A binder for this site faced a mixed chemical problem. The largely helical surface placed leucine, isoleucine and phenylalanine side chains among acidic and basic ones, so a partner had to cover nonpolar patches without burying polar groups unpaired. The target was a TrkA-C domain-containing protein from Prevotellaceae, possibly just one domain of it, and the binder was a nanobody.

Target sequence: MSSSWFIVLGEMSVLFICLYWYLQHNHERKFAVVIEHDSIEGLTLGKVEELISRRFVVREIRLADSSNCIVHPDDDTVLHHGDHLLIQARPHEIEPIIAFLGQRENTTK

Starting nanobody: QVQLQESGGGLVQAGGSLRLSCAASGSSSSRQLMTWYRQAPGKQREWVATMLSDGDTNYASSVEGRFTLSRDNAKNTVYLQMNSLKPEDTAVYYCNLYWDNTYYWGQGTQVTVSS

A model of the two together, with the target as the first chain:
């Protein structure tokens, strides 16, 4: 094989590694959090989003005291201790969100 | 360095009043959550009241109508005015601050209500 062929293969491998890293790093993840801080009791979703000051979306809320689930909750939705939030965020945003709200539900995580 | 200082606790007769203060240093007064908790001997910590930096407040049902939050943004201080105190309000009262993705706790101030 010519030295030009090895250089092309090396460059293509670097490009694929960079693309793979970019896709993995920017891929949003879904995770669940249980609200465990009583200070959050009675706050609206909009106030909570303002306090965290991170880019994330709350997809669903499973209410602590019922079988009901709120899909695409609006900013006026009132949060309660024990509610389960399904959140979508980038990987590096997850820890700050958990720190404010409570504990990640799936600990095999 | 963020630090919290509670003050205003003491001994008071039933039906009396006290005002607790929680002064924060090392944080801004924006995008913060100031919360009062209390813990009586042998009981779990109980949420009392929460104040947001925009002035919105929430109270536990056991204290609503008797306790009132206010704030002085220039001093970064939140006040808990406790009226019509009952012996069951006896506890150590703790201030809690959420700011800049971190929770901070005060040392607590004792409130004792005698009959």
């Amino acid at each position: 094989m010519s030295s030009s062929w090895f250089i092309v293969l090396g460059e293509m491998s670097v490009l694929f590694i960079c693309l793979y890293w970019y896709l993995q790093h920017n891929h949003e993840r879904k995770f669940a959090v249980v609200i465990e801080h009583d200070s959050i009791e009675g706050l609206t979703l909009g106030k909570v989003e303002e306090l965290i000051s991170r880019r994330f979306v709350v997809r669903e809320i499973r209410l602590a005291d019922s079988s009901n689930c709120i899909v695409h909750p609006d900013d006026d939705t009132v949060l309660h201790h024990g509610d389960h939030l399904l959140i979508q965020a980038r990987p590096h945003e997850i820890e700050p969100i958990i720190a404010f709200l409570g504990q990640r539900e799936n600990t095999t995580k | 360095q963020v630090q919290l200082q509670e003050s205003g606790g003491g001994l008071v007769q039933a039906g009396g009043s006290l005002r607790l203060s929680c002064a924060a240093s090392g944080s801004s007064s924006s995008r913060q959550l100031m919360t009062w908790y209390r813990q009586a001997p042998g009981k779990q910590r109980e949420w009392v009241a929460t104040m947001l930096s925009d002035g919105d407040t929430n109270y536990a049902s056991s204290v609503e109508g008797r306790f009132t939050l206010s704030r002085d943004n220039a001093k970064n201080t939140v006040y808990l005015q406790m009226n019509s105190l009952k012996p069951e309000d006896t506890a150590v009262y703790y201030c809690n601050l959420y700011w800049d993705n971190t929770y901070y706790w005060g040392q607590g101030t004792q409130v004792t209500v005698s009959s």

All structures and effects on binding described here came from prediction, and none was measured. Residues are numbered sequentially along each chain, not by an antibody scheme.

In the starting model, the binder's L33 (CDR1) and Y98 and Y103 (CDR3) gathered around the target's F100. In CDR2, D54 and D56 both formed salt bridges with the target's K47, while R31 in CDR1 hydrogen-bonded to the target's S53.

## Trial 1: Y103F

Y103F, in CDR3, was strongly disfavored by the calculation. The tyrosine had rested against the target's H37 and F100 and hydrogen-bonded to the F100 backbone. With phenylalanine, the complex could not be modelled reliably. Since the replacement removed only a hydroxyl, that group probably anchored the loop through the hydrogen bond.

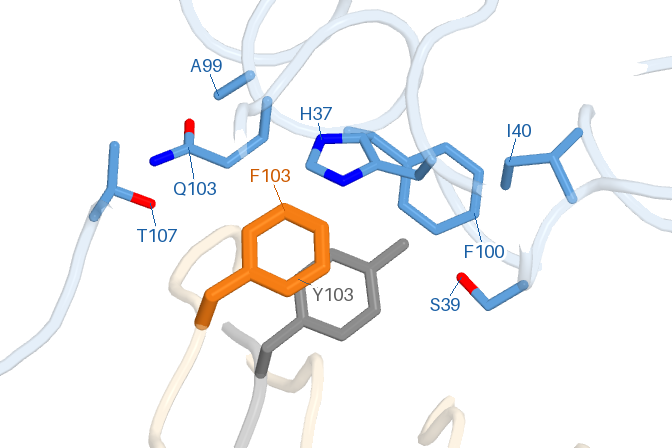
Y103F near target H37, S39, A99 and F100, with the old side chain gray, the new one orange and target residues blue. Throughout, dashed lines are the polar contacts of just the one model drawn; only those that persist from model to model count as bonds in the text.

## Trial 2: D56W

With D56W, in CDR2, the modelled interaction got stronger. The aspartate's salt bridge to the target's K47 gave way to tryptophan packing against the target's G42 and L43, and the binder's L52 gained contact with the target's L51. Glycine leaves room for a broad ring, and covering this patch plausibly outweighed an exposed ion pair. This became the best design so far.

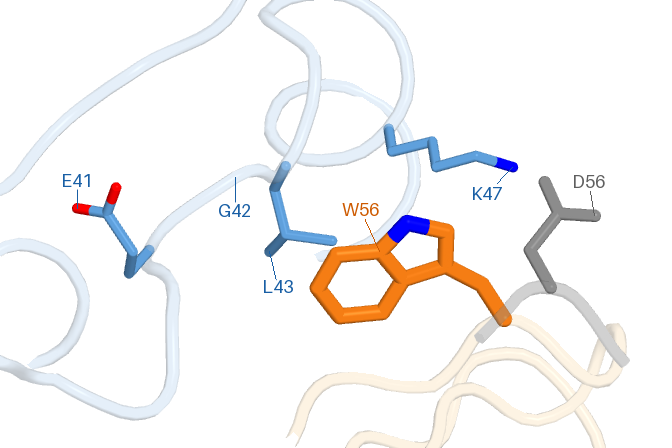
D56W beside target E41, G42, L43 and K47.

## Trial 3: Y103V

Y103V scored far below the best design so far. The tyrosine's packing and backbone hydrogen bond at the target's F100 were replaced by no dependable binding arrangement. Short and nonpolar, valine presumably could supply neither the reach nor the hydrogen bond.

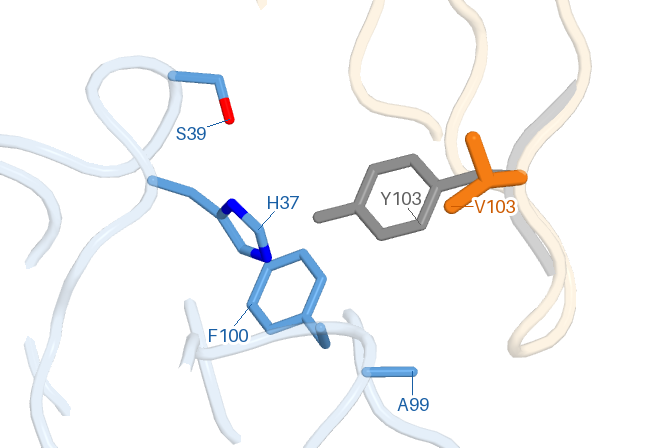
Y103V laid onto the earlier design's pose, near target H37, S39, A99 and F100.

## Trial 4: L33V

L33V, in CDR1, made a poorer predicted binder. Leucine had touched the target's S39, L51 and F100, whereas valine kept L51 and F100 but lost S39. The chemistry was still hydrophobic, but one carbon fewer probably left the space underfilled.

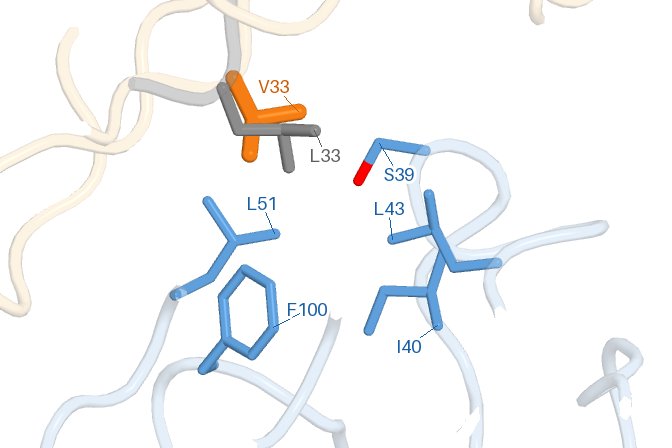
L33V among target S39, I40, L43, L51 and F100.

## Trial 5: Q32T

Q32T, in CDR1, scored about level with the best design so far and was not kept. Glutamine and threonine each only grazed the target's L51, so there was apparently little to gain or lose.

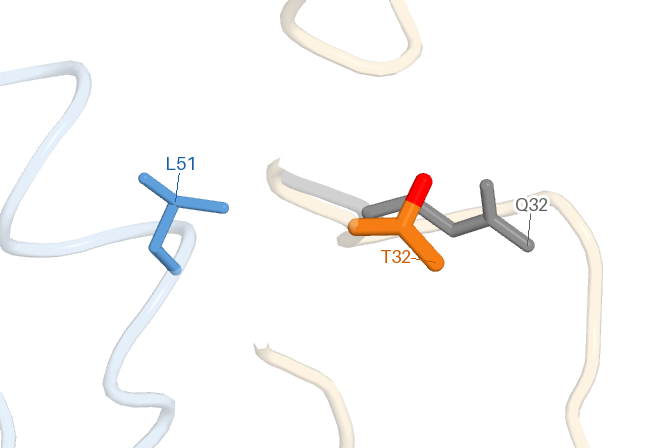
Q32T beside target L51.

## Trial 6: L33Y

The calculation heavily disfavored L33Y. Where leucine had fitted against the target's S39, L51 and F100, tyrosine left the docking uncertain. Its larger, rigid ring may have crowded the space. Taken with the valine result, this suggested a narrow size preference.

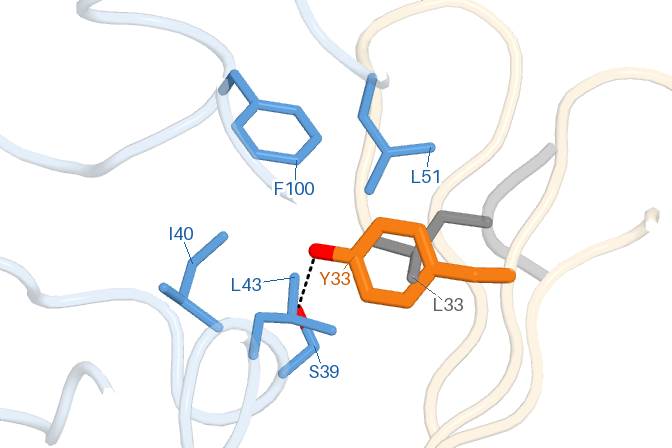
L33Y among target S39, I40, L43, L51 and F100.

## Trial 7: Y103D

Y103D was a much poorer predicted binder. No trustworthy complex emerged to take the place of the tyrosine's contacts with the target's F100. Aspartate is polar, but it is short and cannot donate a hydrogen bond to a backbone carbonyl, and its charge probably suited the nonpolar neighbor badly.

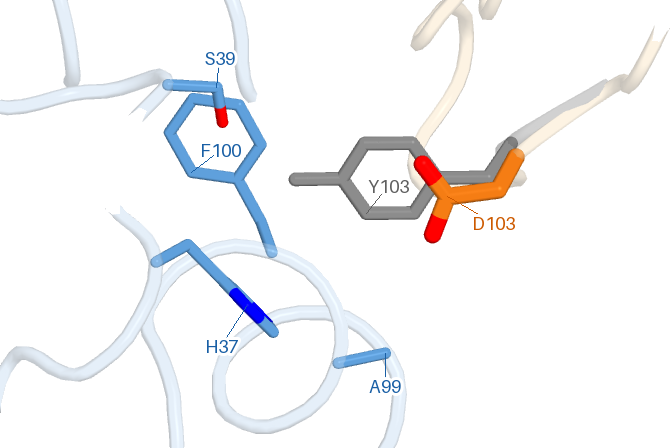
Y103D laid onto the earlier design's pose, near target H37, S39, A99 and F100.

## Trial 8: N101L

N101L, in CDR3, scored above the best design so far. Asparagine had only brushed the target's I52 and R54, while leucine settled against both and also reached P96. Isoleucine, proline and the hydrocarbon stem of arginine offer nonpolar surface, which likely suited leucine better than an amide. Although the binder's L52 lost contact with the target's L43, the replacement was carried forward alongside D56W.

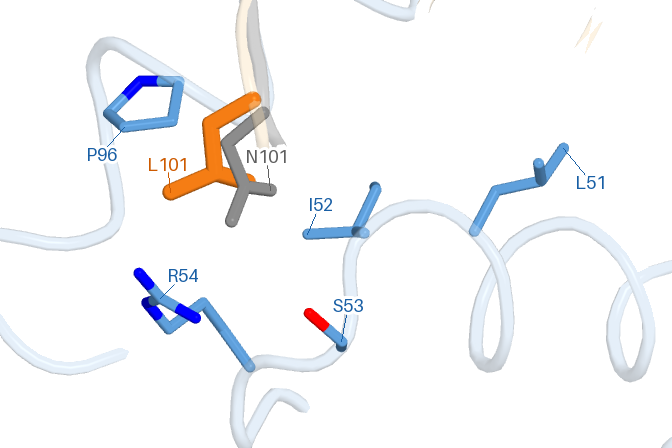
N101L beside target I52, R54 and P96.

## Trial 9: Y103R

The modelled interaction got weaker with Y103R. Arginine made only glancing contact with the target's S39, A99 and F100, losing the tyrosine's packing and backbone hydrogen bond. It is long and can donate hydrogen bonds, but its flexible chain seemed a poor substitute for a ring holding a donor in place.

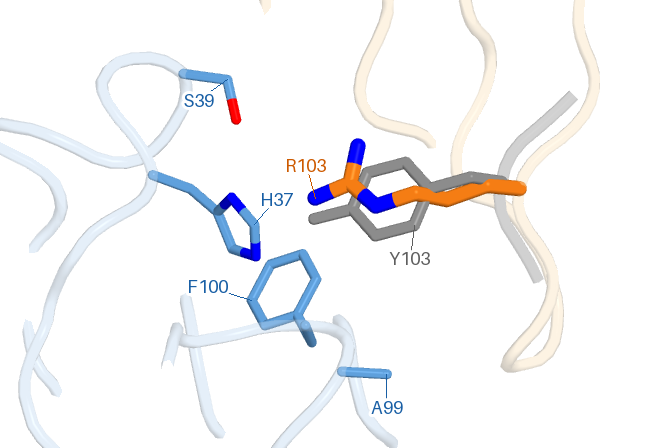
Y103R near target H37, S39, A99 and F100.

## Trial 10: Y98W

The calculation favored Y98W, in CDR3. Tryptophan preserved the tyrosine's packing against the target's L51 and F100 and added a hydrogen bond to the L51 backbone. The binder's Y103 also gained contact with the target's A99. The indole probably helped by combining a broad nonpolar face with a well-placed NH donor. Y98W joined D56W and N101L in the best design so far.

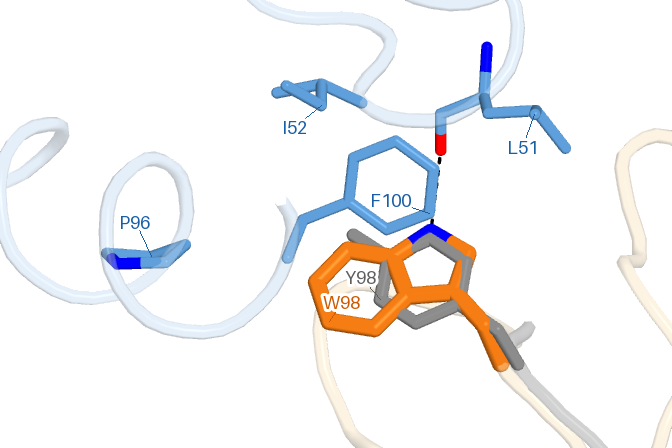
Y98W among target L51, I52, P96 and F100.

## Trial 11: N58R

N58R, in CDR2, left the modelled interaction essentially unchanged. Asparagine had hydrogen-bonded to the backbone of the target's E41. Arginine instead bonded to the target's D38 backbone and lay against E41, forming no salt bridge with either acid.

Elsewhere, the binder's L52 regained the target's L43, but its Y103 lost A99 and its D54 came close to the like-charged E50 of the target. These shifts may have cancelled out, and asparagine was retained.

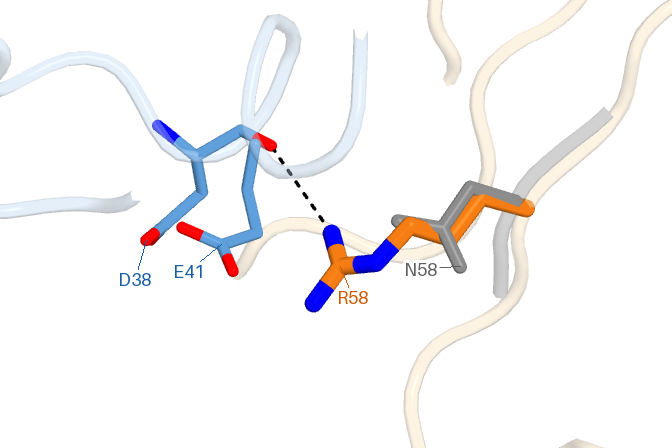
N58R beside target D38 and E41.

## Trial 12: Q32T

Tried again with L101 and W98 now present, Q32T was once more neutral in the calculation. Both side chains still just skimmed the target's L51, suggesting that the position remained peripheral. Glutamine stayed.

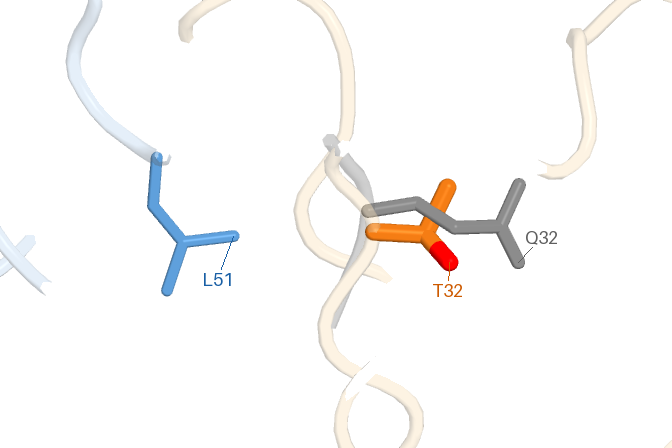
Q32T next to target L51.

## Trial 13: S30I

S30I, in CDR1, scored below the best design so far. Neither serine nor isoleucine made a lasting contact with the target. The binder's L52 picked up the target's L43 and its Y103 lost A99, but the same shifts had accompanied the neutral N58R, so the contacts did not explain the decline.

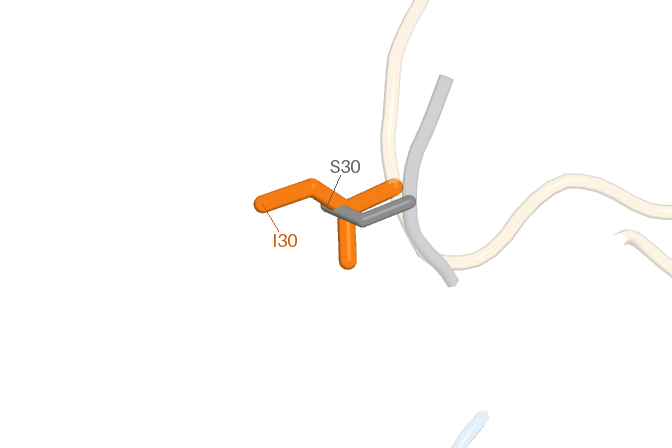
S30I, with no target residue close enough to be drawn.

## Trial 14: W56D

With W56D, a return to the starting residue, the modelled interaction got far weaker. Aspartate restored the salt bridge to the target's K47 but gave up the packing on G42 and L43. The binder's T50 also lost its packing and backbone hydrogen bond at the target's S39, and its L52 exchanged the target's L51 for L43. The tryptophan thus appeared to help seat the surrounding part of CDR2.

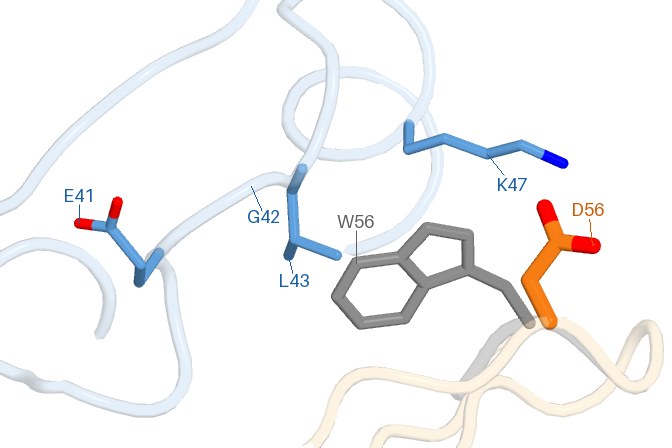
W56D beside target E41, G42, L43 and K47.

## Trial 15: Y103H

Y103H was disfavored by the calculation. Histidine made only faint contact with the target's A99 and F100 and lacked the tyrosine's hydrogen bond to the F100 backbone. Though aromatic and able to donate, it was probably too short.

The effects spread across the binder. Its R31 and W98 lost their hydrogen bonds to the target's S53 and L51, and its L101 lost the target's R54. New contacts from W56 to the target's K47 and from W98 to the target's P96 evidently did not compensate.

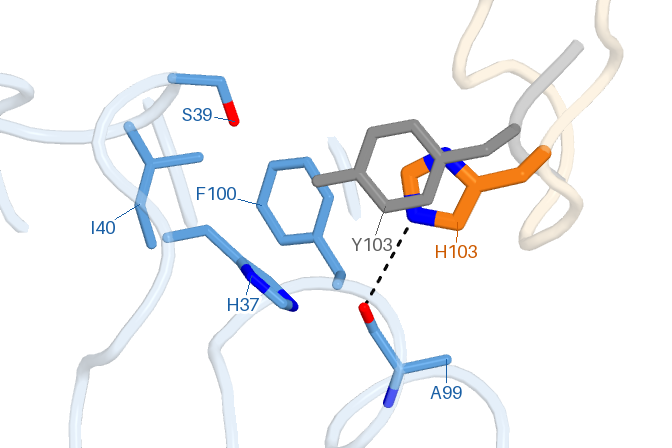
Y103H near target H37, S39, A99 and F100.

## Trial 16: L33R

L33R made a far poorer predicted binder. Leucine had nestled against the target's L51 and F100, and with arginine the model found no convincing placement for the nanobody. Forcing a long, charged side chain against these hydrophobic residues was probably costly in both space and lost hydration.

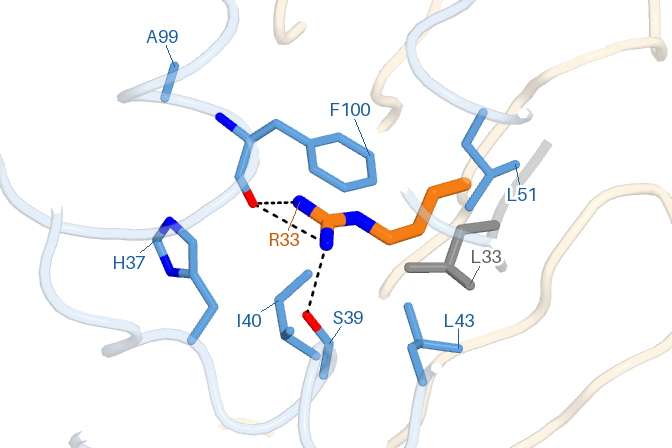
L33R among target S39, L43, L51 and F100.

## What the predictions favor

The best design overall carried D56W+Y98W+N101L. It scored far above the starting nanobody, and its interface was predicted with confidence.

Final nanobody: QVQLQESGGGLVQAGGSLRLSCAASGSSSSRQLMTWYRQAPGKQREWVATMLSDGWTNYASSVEGRFTLSRDNAKNTVYLQMNSLKPEDTAVYYCNLWWDLTYYWGQGTQVTVSS

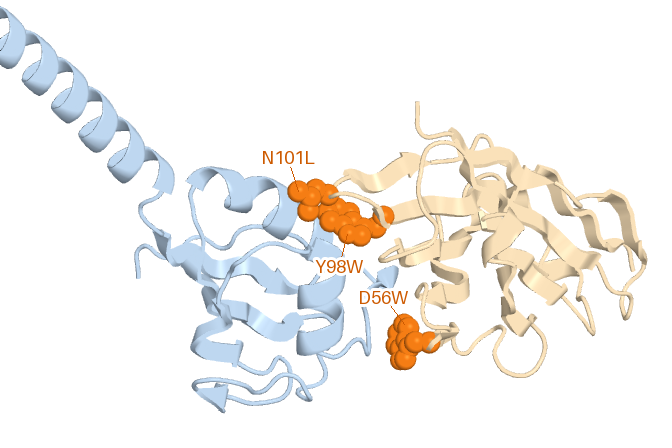
The whole final complex, with the target pale blue, the binder pale orange and the side chains that differ from the start as orange spheres.

The predictions favored close nonpolar packing combined with hydrogen bonds to the target's backbone. Around the target's L51 and F100, they preferred leucine at binder position 33, tryptophan at 98 and tyrosine at 103, with both aromatic residues also bonding to backbone. On the flanks, they favored tryptophan at 56 over the target's G42 and L43, and leucine at 101 against its I52, R54 and P96.

The binder's R31, T50 and D54 supplied polar contacts with the target's S53, S39 and K47, respectively, although their importance was never tested by replacement. Binder positions 32 and 58 tolerated the alternatives tried, without predicted benefit.

The calculations argued against shrinking, enlarging or charging L33, against isoleucine at position 30, and against trading the packing of W56 for a second salt bridge to the target's K47. They also disfavored every replacement tried for Y103, even the removal of its hydroxyl alone.